# Fitting a minibinder to a MarR regulator

A surface rich in carboxylates is costly to cover, because every acid that loses water needs a new partner. This site, on a Clostridium MarR family winged helix-turn-helix transcriptional regulator, mixes such acids with scattered aromatic and aliphatic side chains.

Target: MRSSKEFNEHILLGRLESKIYYEWCQKKGISYSLLQILDLLYEYPDGVEAKFISETMFIYKQTLTGLLKQLHNNGYIKTEKDIIDKRRKLISLTDKGTIYVESILNDLYKKEDLVFNCLNDEEKITFNKLYKKIVTNLQKELGEESE

Starting binder, 94 residues: MSLVEELKEAARKGYKLAAARLMVRLISEGASEEEVRSLLRFVARQMSEYDLQEFMEKAKIAQKSALRRGRVTEEQVEAFRRLLDEVAEEAARQ

Computed backbone of the complex, before any changes:
């Protein structure tokens, strides 16, 4: 049930944003899921658990397992025991994987910075504040606490 | 291709994490302070002020990880920190 013209526009803009990212990924020969995994591994160069990836990216385990196997077979990731907690296994980029990821992400991040800079500093803060308000209420109404 | 040439190529492309990891690897393999200084100056010439700052932060993280894994000594970490500060100061004057 649609209750407002403004909310319908918000949904349509979200669909357009997703389409733009998917088409960009297609041009790069990667999936959107792969892009998300590479972005996360680049953010955490000391490594993360597979569980952290699946929970953060909301990716089905079968899809994640397949993508990690692909990255491993290409020599882009490695798995090592955590030095601090040796019960944990950490996934991180290899040197080869770091070069591969930077060849993709440097271009994307530069373009994303240009896009976001269409807003001034006050607009950036306000945009994120309002968006956080919506996301928080989505969690409230659609999340587990509304059982 | 040598590790030095790989580092220079990564720096030319603005690949901050790759260049940082290669630098720390060169240190762990016994590169002299003079060699490291020369390479840091090369990196500083290839990168913008913002990219250089990110490179230096990633290099500090990579060296802490190498220290924890026993691949470099505390003396090597301190020498490298001193060189990073030296090159950062030089770059800021230009």
């Amino acid at each position: 049930m649609r209750s407002s013209k403004e909310f319908n526009e918000h949904i349509l803009l979200g669909r357009l944003e997703s389409k733009i990212y998917y088409e960009w990924c297609q041009k790069k020969g990667i999936s959107y899921s792969l892009l998300q995994i590479l972005d996360l591994l680049y953010e955490y160069p000391d490594g993360v658990e597979a569980k952290f990836i699946s929970e953060t990216m909301f990716i089905y385990k079968q899809t994640l397992t397949g993508l990690l196997k692909q990255l491993h077979n290409n020599g882009y990731i490695k798995t090592e025991k955590d030095i601090i907690d040796k019960r944990r296994k950490l996934i991180s980029l290899t040197d080869k994987g770091t070069i591969y990821v930077e060849s993709i992400l440097n271009d994307l991040y530069k373009k994303e910075d240009l896009v976001f800079n269409c807003l001034n500093d006050e607009e950036k803060i306000t945009f994120n504040k309002l968006y956080k308000k919506i996301v928080t209420n989505l969690q409230k109404e659609l999340g587990e606490e509304s059982e | 291709m040598s590790l030095v040439e790989e580092l220079k190529e990564a720096a030319r492309k603005g690949y901050k994490l790759a260049a940082a990891r290669l630098m720390v690897r060169l240190i762990s393999e016994g590169a002299s302070e003079e060699e490291v200084r020369s390479l840091l100056r090369f990196v500083a010439r290839q990168m913008s002020e913002y990219d250089l700052q990110e490179f230096m932060e990633k290099a500090k993280i990579a060296q802490k990880s190498a220290l924890r894994r026993g691949r470099v000594t505390e003396e090597q970490v301190e020498a490298f920190r001193r060189l990073l500060d030296e090159v950062a100061e030089e770059a800021a004057r230009q």

All structures and binding effects here are computed; none of these binders has been made or tested.

## Helix 2 and the loop before it

The starting binder is changed at two positions, arginine 21 to lysine and tyrosine 50 to phenylalanine. Predicted binding is stronger, and this design becomes the current lead. Like the arginine, Lys21 in helix 2 hydrogen-bonds to the target's Thr98 and Leu93 backbone. Neither residue at 50, in helix 4, steadily contacts the target, but the binder's Glu54 gains a hydrogen bond to target Tyr42. Neither replacement can be credited alone.

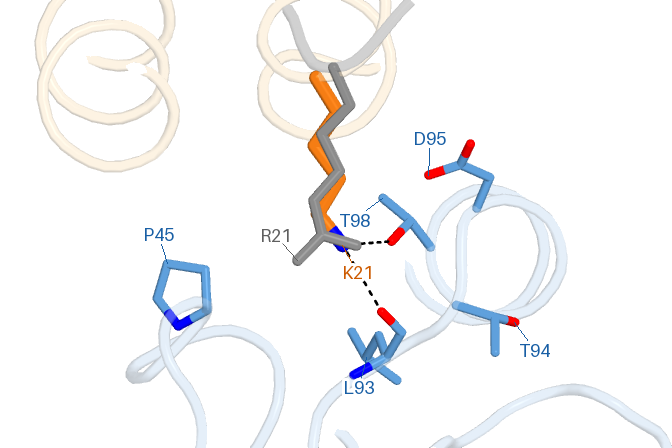
Arginine 21 to lysine near target Leu93 and Thr98, with the old side chain gray, the new one orange and target residues blue. Throughout, dashed lines are the polar contacts of just the one model drawn; some don't hold up in repeat predictions, and the text doesn't count them.

Next come lysine 13 to glutamine, alanine 18 to aspartate, lysine 58 to glutamate and arginine 69 to tryptophan. Predicted affinity falls steeply, and no reliable complex emerges. In the lead, Ala18 rests against target Ile99 and bonds through its backbone to Glu102, so aspartate there may be repelled. Removing three positive charges, including the partner of target Glu80, could also matter.

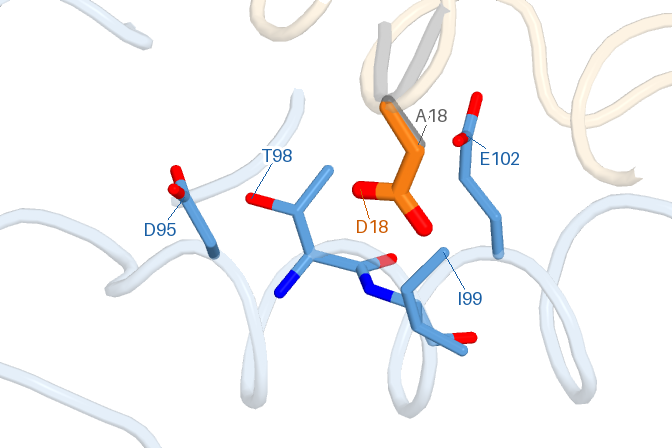
Alanine 18 to aspartate, overlaid on the lead's pose near target Ile99 and Glu102.

Lysine 16 to serine, made alone, is predicted to be strongly deleterious. The binder's placement becomes uncertain. Lys16 bonds to target Glu102 through its backbone, which serine could also do, so that contact does not explain the result. Lost attraction to the acidic surface may contribute in this particular sequence.

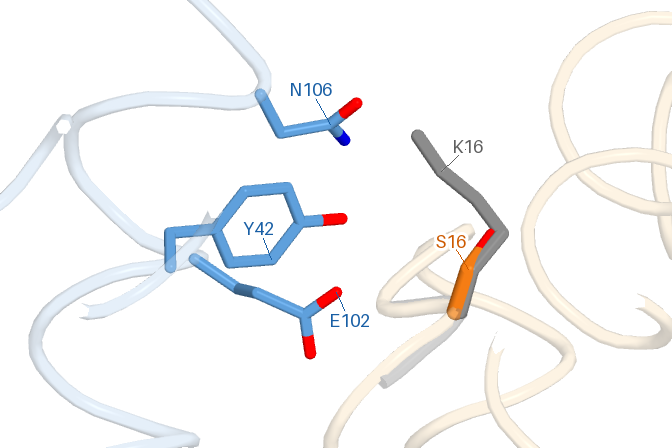
Lysine 16 to serine, overlaid on the lead's pose near target Glu102 and Asn106.

Another design combines tyrosine 15 to valine, lysine 16 to aspartate, glutamate 54 to aspartate and arginine 69 to glutamate. Predicted binding is much weaker, with no dependable pose. The lead's Tyr15 covers target Ile99, Glu102 and Ser103, a span valine probably cannot match. The acids at 16 and 69 would also face the target's Glu102 and Glu80.

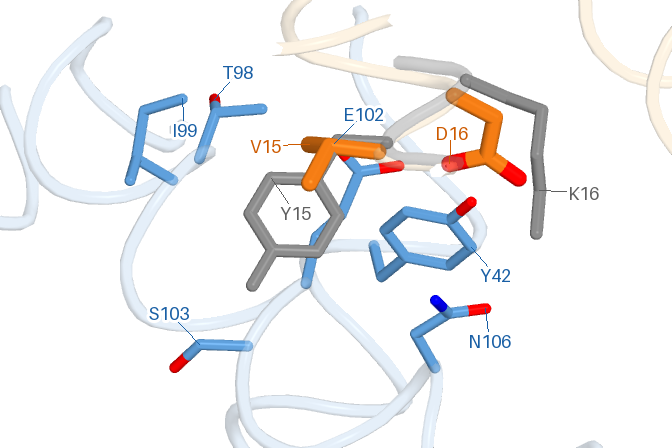
Tyrosine 15 to valine and lysine 16 to aspartate, overlaid on the lead's pose near target Ile99, Glu102 and Ser103.

By itself, tyrosine 15 to arginine is expected to hurt badly. The model no longer settles on a complex. Although arginine complements target Glu102 in charge, this loop position seems to need the broad ring that lies across the target helix.

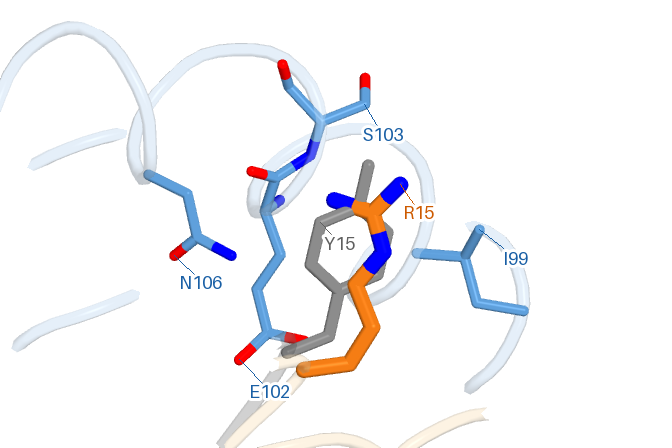
Tyrosine 15 to arginine beside target Ile99, Glu102 and Ser103.

With leucine 17 to methionine, lysine 21 to tyrosine, glutamate 54 to isoleucine and arginine 69 to glutamate, predicted affinity falls sharply. No trustworthy pose remains. The lead's Leu17 nestles among target Tyr42, Pro45 and Thr98, where flexible methionine may fit less well. The other replacements remove side chains that make hydrogen bonds or a salt bridge, so the cause is unresolved.

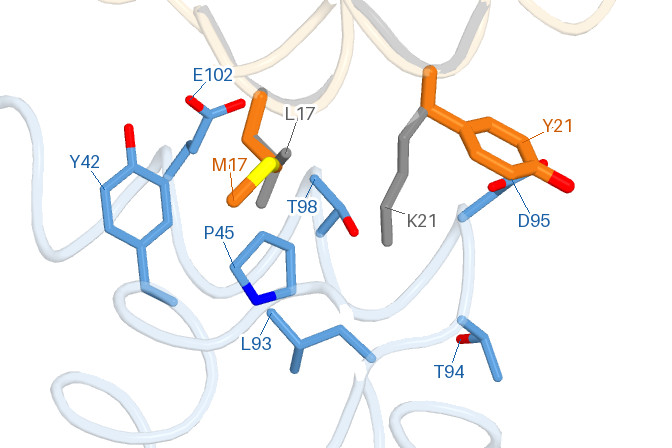
Leucine 17 to methionine and lysine 21 to tyrosine, overlaid on the lead's pose near target Tyr42, Pro45 and Thr98.

## The periphery of the interface

Glutamate 89 to alanine is predicted to be neutral and is not carried forward. This helix 5 position makes no lasting target contact with either side chain.

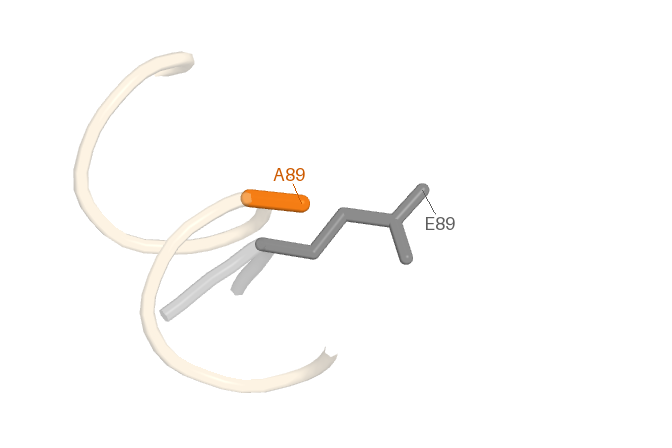
Glutamate 89 to alanine, with no target residue close enough to draw.

The next design carries lysine 13 to glutamine, lysine 16 to threonine, alanine 18 to arginine and arginine 69 to alanine. The set is expected to hurt greatly, leaving the binding geometry undetermined. The lead's Arg69 pairs with target Glu80 and leans on Ile83, and alanine is too short and uncharged to substitute. The other three positions all make backbone hydrogen bonds to the target and may share responsibility.

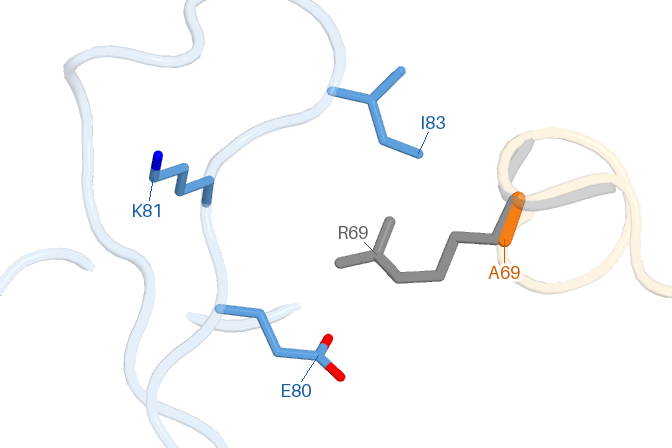
Arginine 69 to alanine, overlaid on the lead's pose near target Glu80 and Ile83.

## Helices 2 and 4 across the site

Lysine 16 to serine now accompanies alanine 18 to glutamine, glutamate 54 to arginine and lysine 60 to arginine. Predicted binding is much stronger, making this the current lead. Ser16 and Gln18 keep their backbone bonds to target Glu102, and Gln18 reaches Asp95 as well as Ile99. Arg54 trades a hydrogen bond to target Tyr42 for packing against both Tyr42 and Tyr109, while position 60 still has no steady contact.

Elsewhere on the binder, Phe50 meets target Tyr109, Gly14 takes over from Lys13 in bonding to Asn106, and Lys21 exchanges its Leu93 bond for a salt bridge to Asp95. Serine 16 was deleterious alone, so context matters. Arg54 may compensate for the lost charge, though no replacement is isolated here.

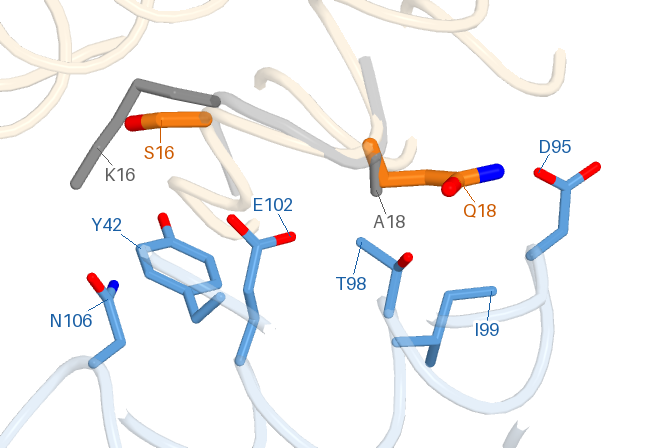
Alanine 18 to glutamine and lysine 16 to serine near target Asp95, Ile99 and Glu102.

Glutamine 18 to aspartate with aspartate 51 to serine is predicted to be highly deleterious. The binder cannot be placed with confidence. Asp18 would sit between the target's Asp95 and Glu102, while Ser51 cannot preserve the lead's salt bridge to target Lys110. Either could account for the loss.

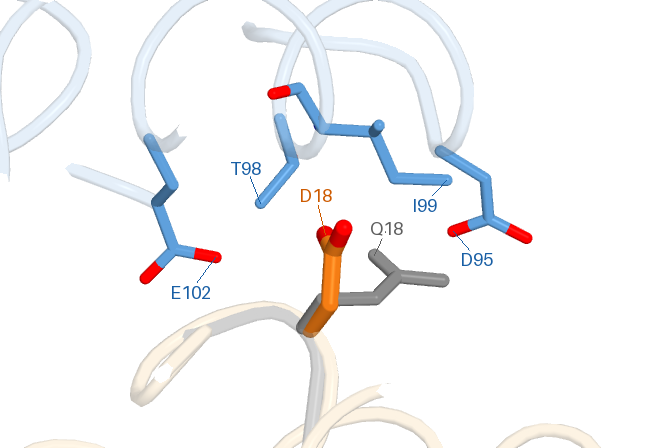
Glutamine 18 to aspartate, overlaid on the lead's pose near target Asp95 and Glu102.

Predicted affinity rises with glutamine 18 to tyrosine, which becomes part of the current lead. Tyr18 touches the same target residues, Asp95 and Ile99, and keeps the backbone bond to Glu102. Its ring plausibly covers Ile99 more fully. The binder's Lys21 returns from Asp95 to the Leu93 backbone.

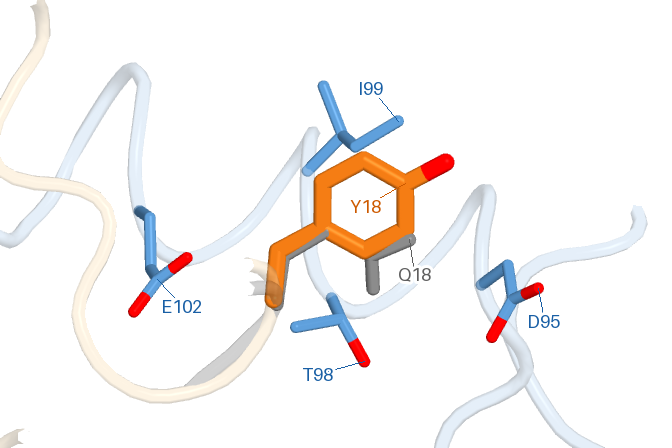
Glutamine 18 to tyrosine beside target Asp95 and Ile99.

Tyrosine 15 to arginine, tyrosine 18 to tryptophan, serine 48 to asparagine and lysine 58 to arginine together make predicted binding far weaker. Trp18 adds contact with target Thr98, and Arg58 keeps the lysine's contacts with Tyr42. However, Arg15 loses target Ser103, Asn48 loses a faint touch on Lys110, and the binder's Phe50 and Asp51 release the Tyr109 and Lys110 patch. Arg15 is a suspect, given its earlier result alone.

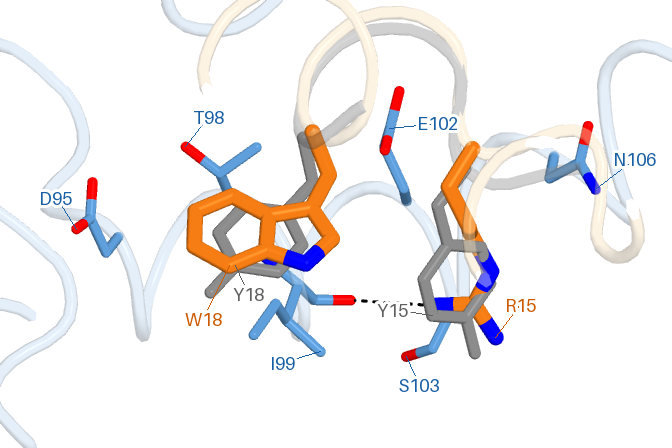
Tyrosine 18 to tryptophan and tyrosine 15 to arginine near target Thr98, Ile99, Glu102 and Ser103.

Pairing tyrosine 18 to asparagine with lysine 58 to phenylalanine is expected to hurt severely. No convincing complex is found. Asparagine offers less surface to target Ile99, and phenylalanine lacks a side-chain donor to replace Lys58's bond to the target Tyr42 backbone.

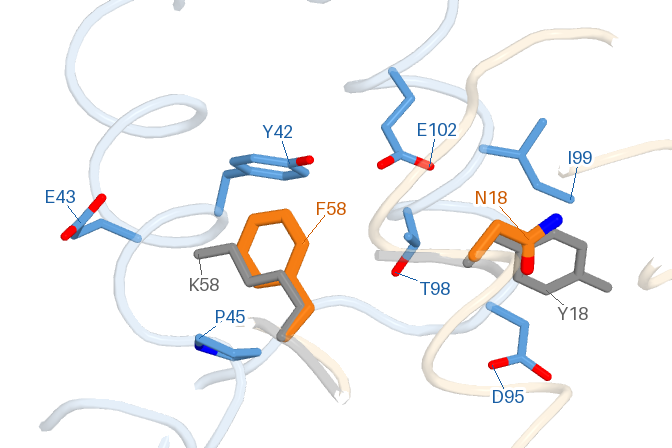
Tyrosine 18 to asparagine and lysine 58 to phenylalanine, overlaid on the lead's pose near target Tyr42 and Ile99.

For lysine 58 to tyrosine alone, predicted binding is weaker. Tyr58 retains the packing and hydrogen bond with target Tyr42 and adds Pro45, so the contacts do not explain the decline. Losing a positive charge near target Glu43 is one possibility.

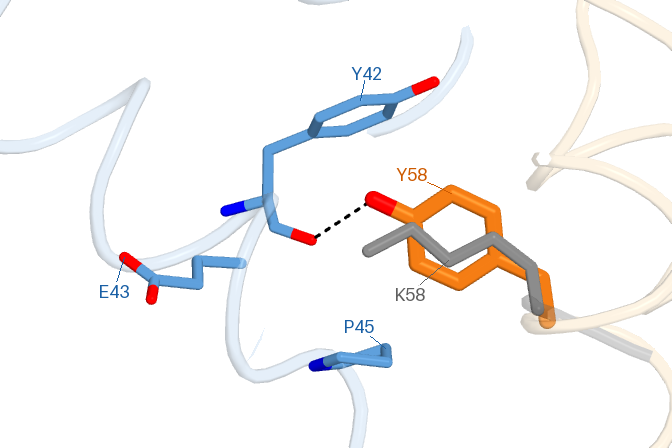
Lysine 58 to tyrosine beside target Tyr42, Glu43 and Pro45.

Serine 16 to lysine, tyrosine 18 to asparagine, lysine 21 to arginine and glutamine 46 to asparagine are combined. Predicted affinity falls a long way, and the pose is unreliable. Lys16 and Arg21 both worked in the starting pose, and Gln46 has no steady target contact. That points tentatively to the loss of Tyr18's packing on target Asp95 and Ile99.

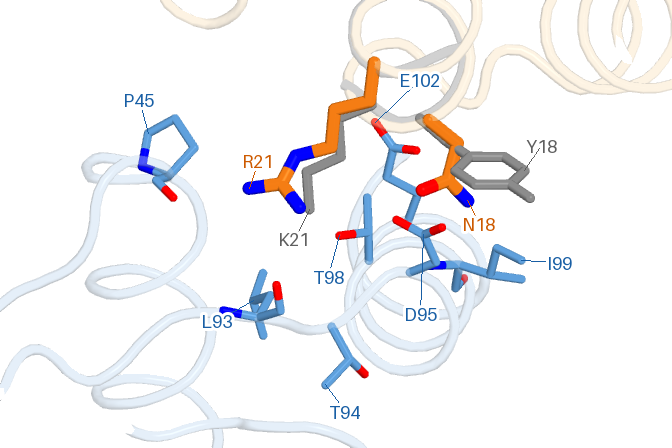
Lysine 21 to arginine and tyrosine 18 to asparagine, overlaid on the lead's pose near target Leu93, Asp95 and Ile99.

## The whole interface

The best design is the lead that introduced Tyr18. It also differs from the start at Ser16, Lys21, Phe50, Arg54 and Arg60, and its predicted binding is much stronger, with a confidently modelled interface.

Final binder: MSLVEELKEAARKGYSLYAAKLMVRLISEGASEEEVRSLLRFVARQMSEFDLQRFMEKARIAQKSALRRGRVTEEQVEAFRRLLDEVAEEAARQ

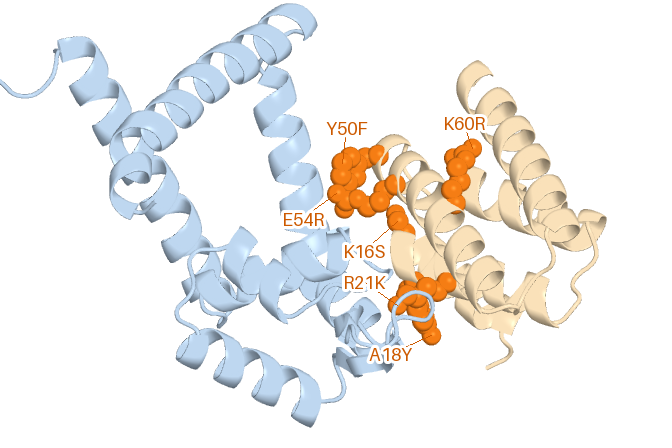
The final complex, with the target pale blue, the binder pale orange and side chains that differ from the start as orange spheres.

The predictions favor a binder that presents the backbone of residues 16 to 18, at the start of helix 2, to target Glu102. Around it they favor tyrosines at 15 and 18 lying along the target helix, with Leu17 against Tyr42, Pro45 and Thr98. The binder's Lys21 bonds to target Leu93 and Thr98, and its Arg25 pairs with Asp95.

On helix 4, the favored design lays Phe50 and Arg54 against target Tyr109 and holds Tyr42 with Arg54 and Lys58. The binder's Asp51, Arg68 and Arg69 match the target's Lys110, Asp46 and Glu80, although none of these pairs is varied alone.

The clearest things to avoid are arginine at 15 and tyrosine at 58. Aspartate or asparagine at 18 and any replacement of Arg69 also accompany large predicted losses, but only in combinations. Serine at 16 is favored only alongside other changes.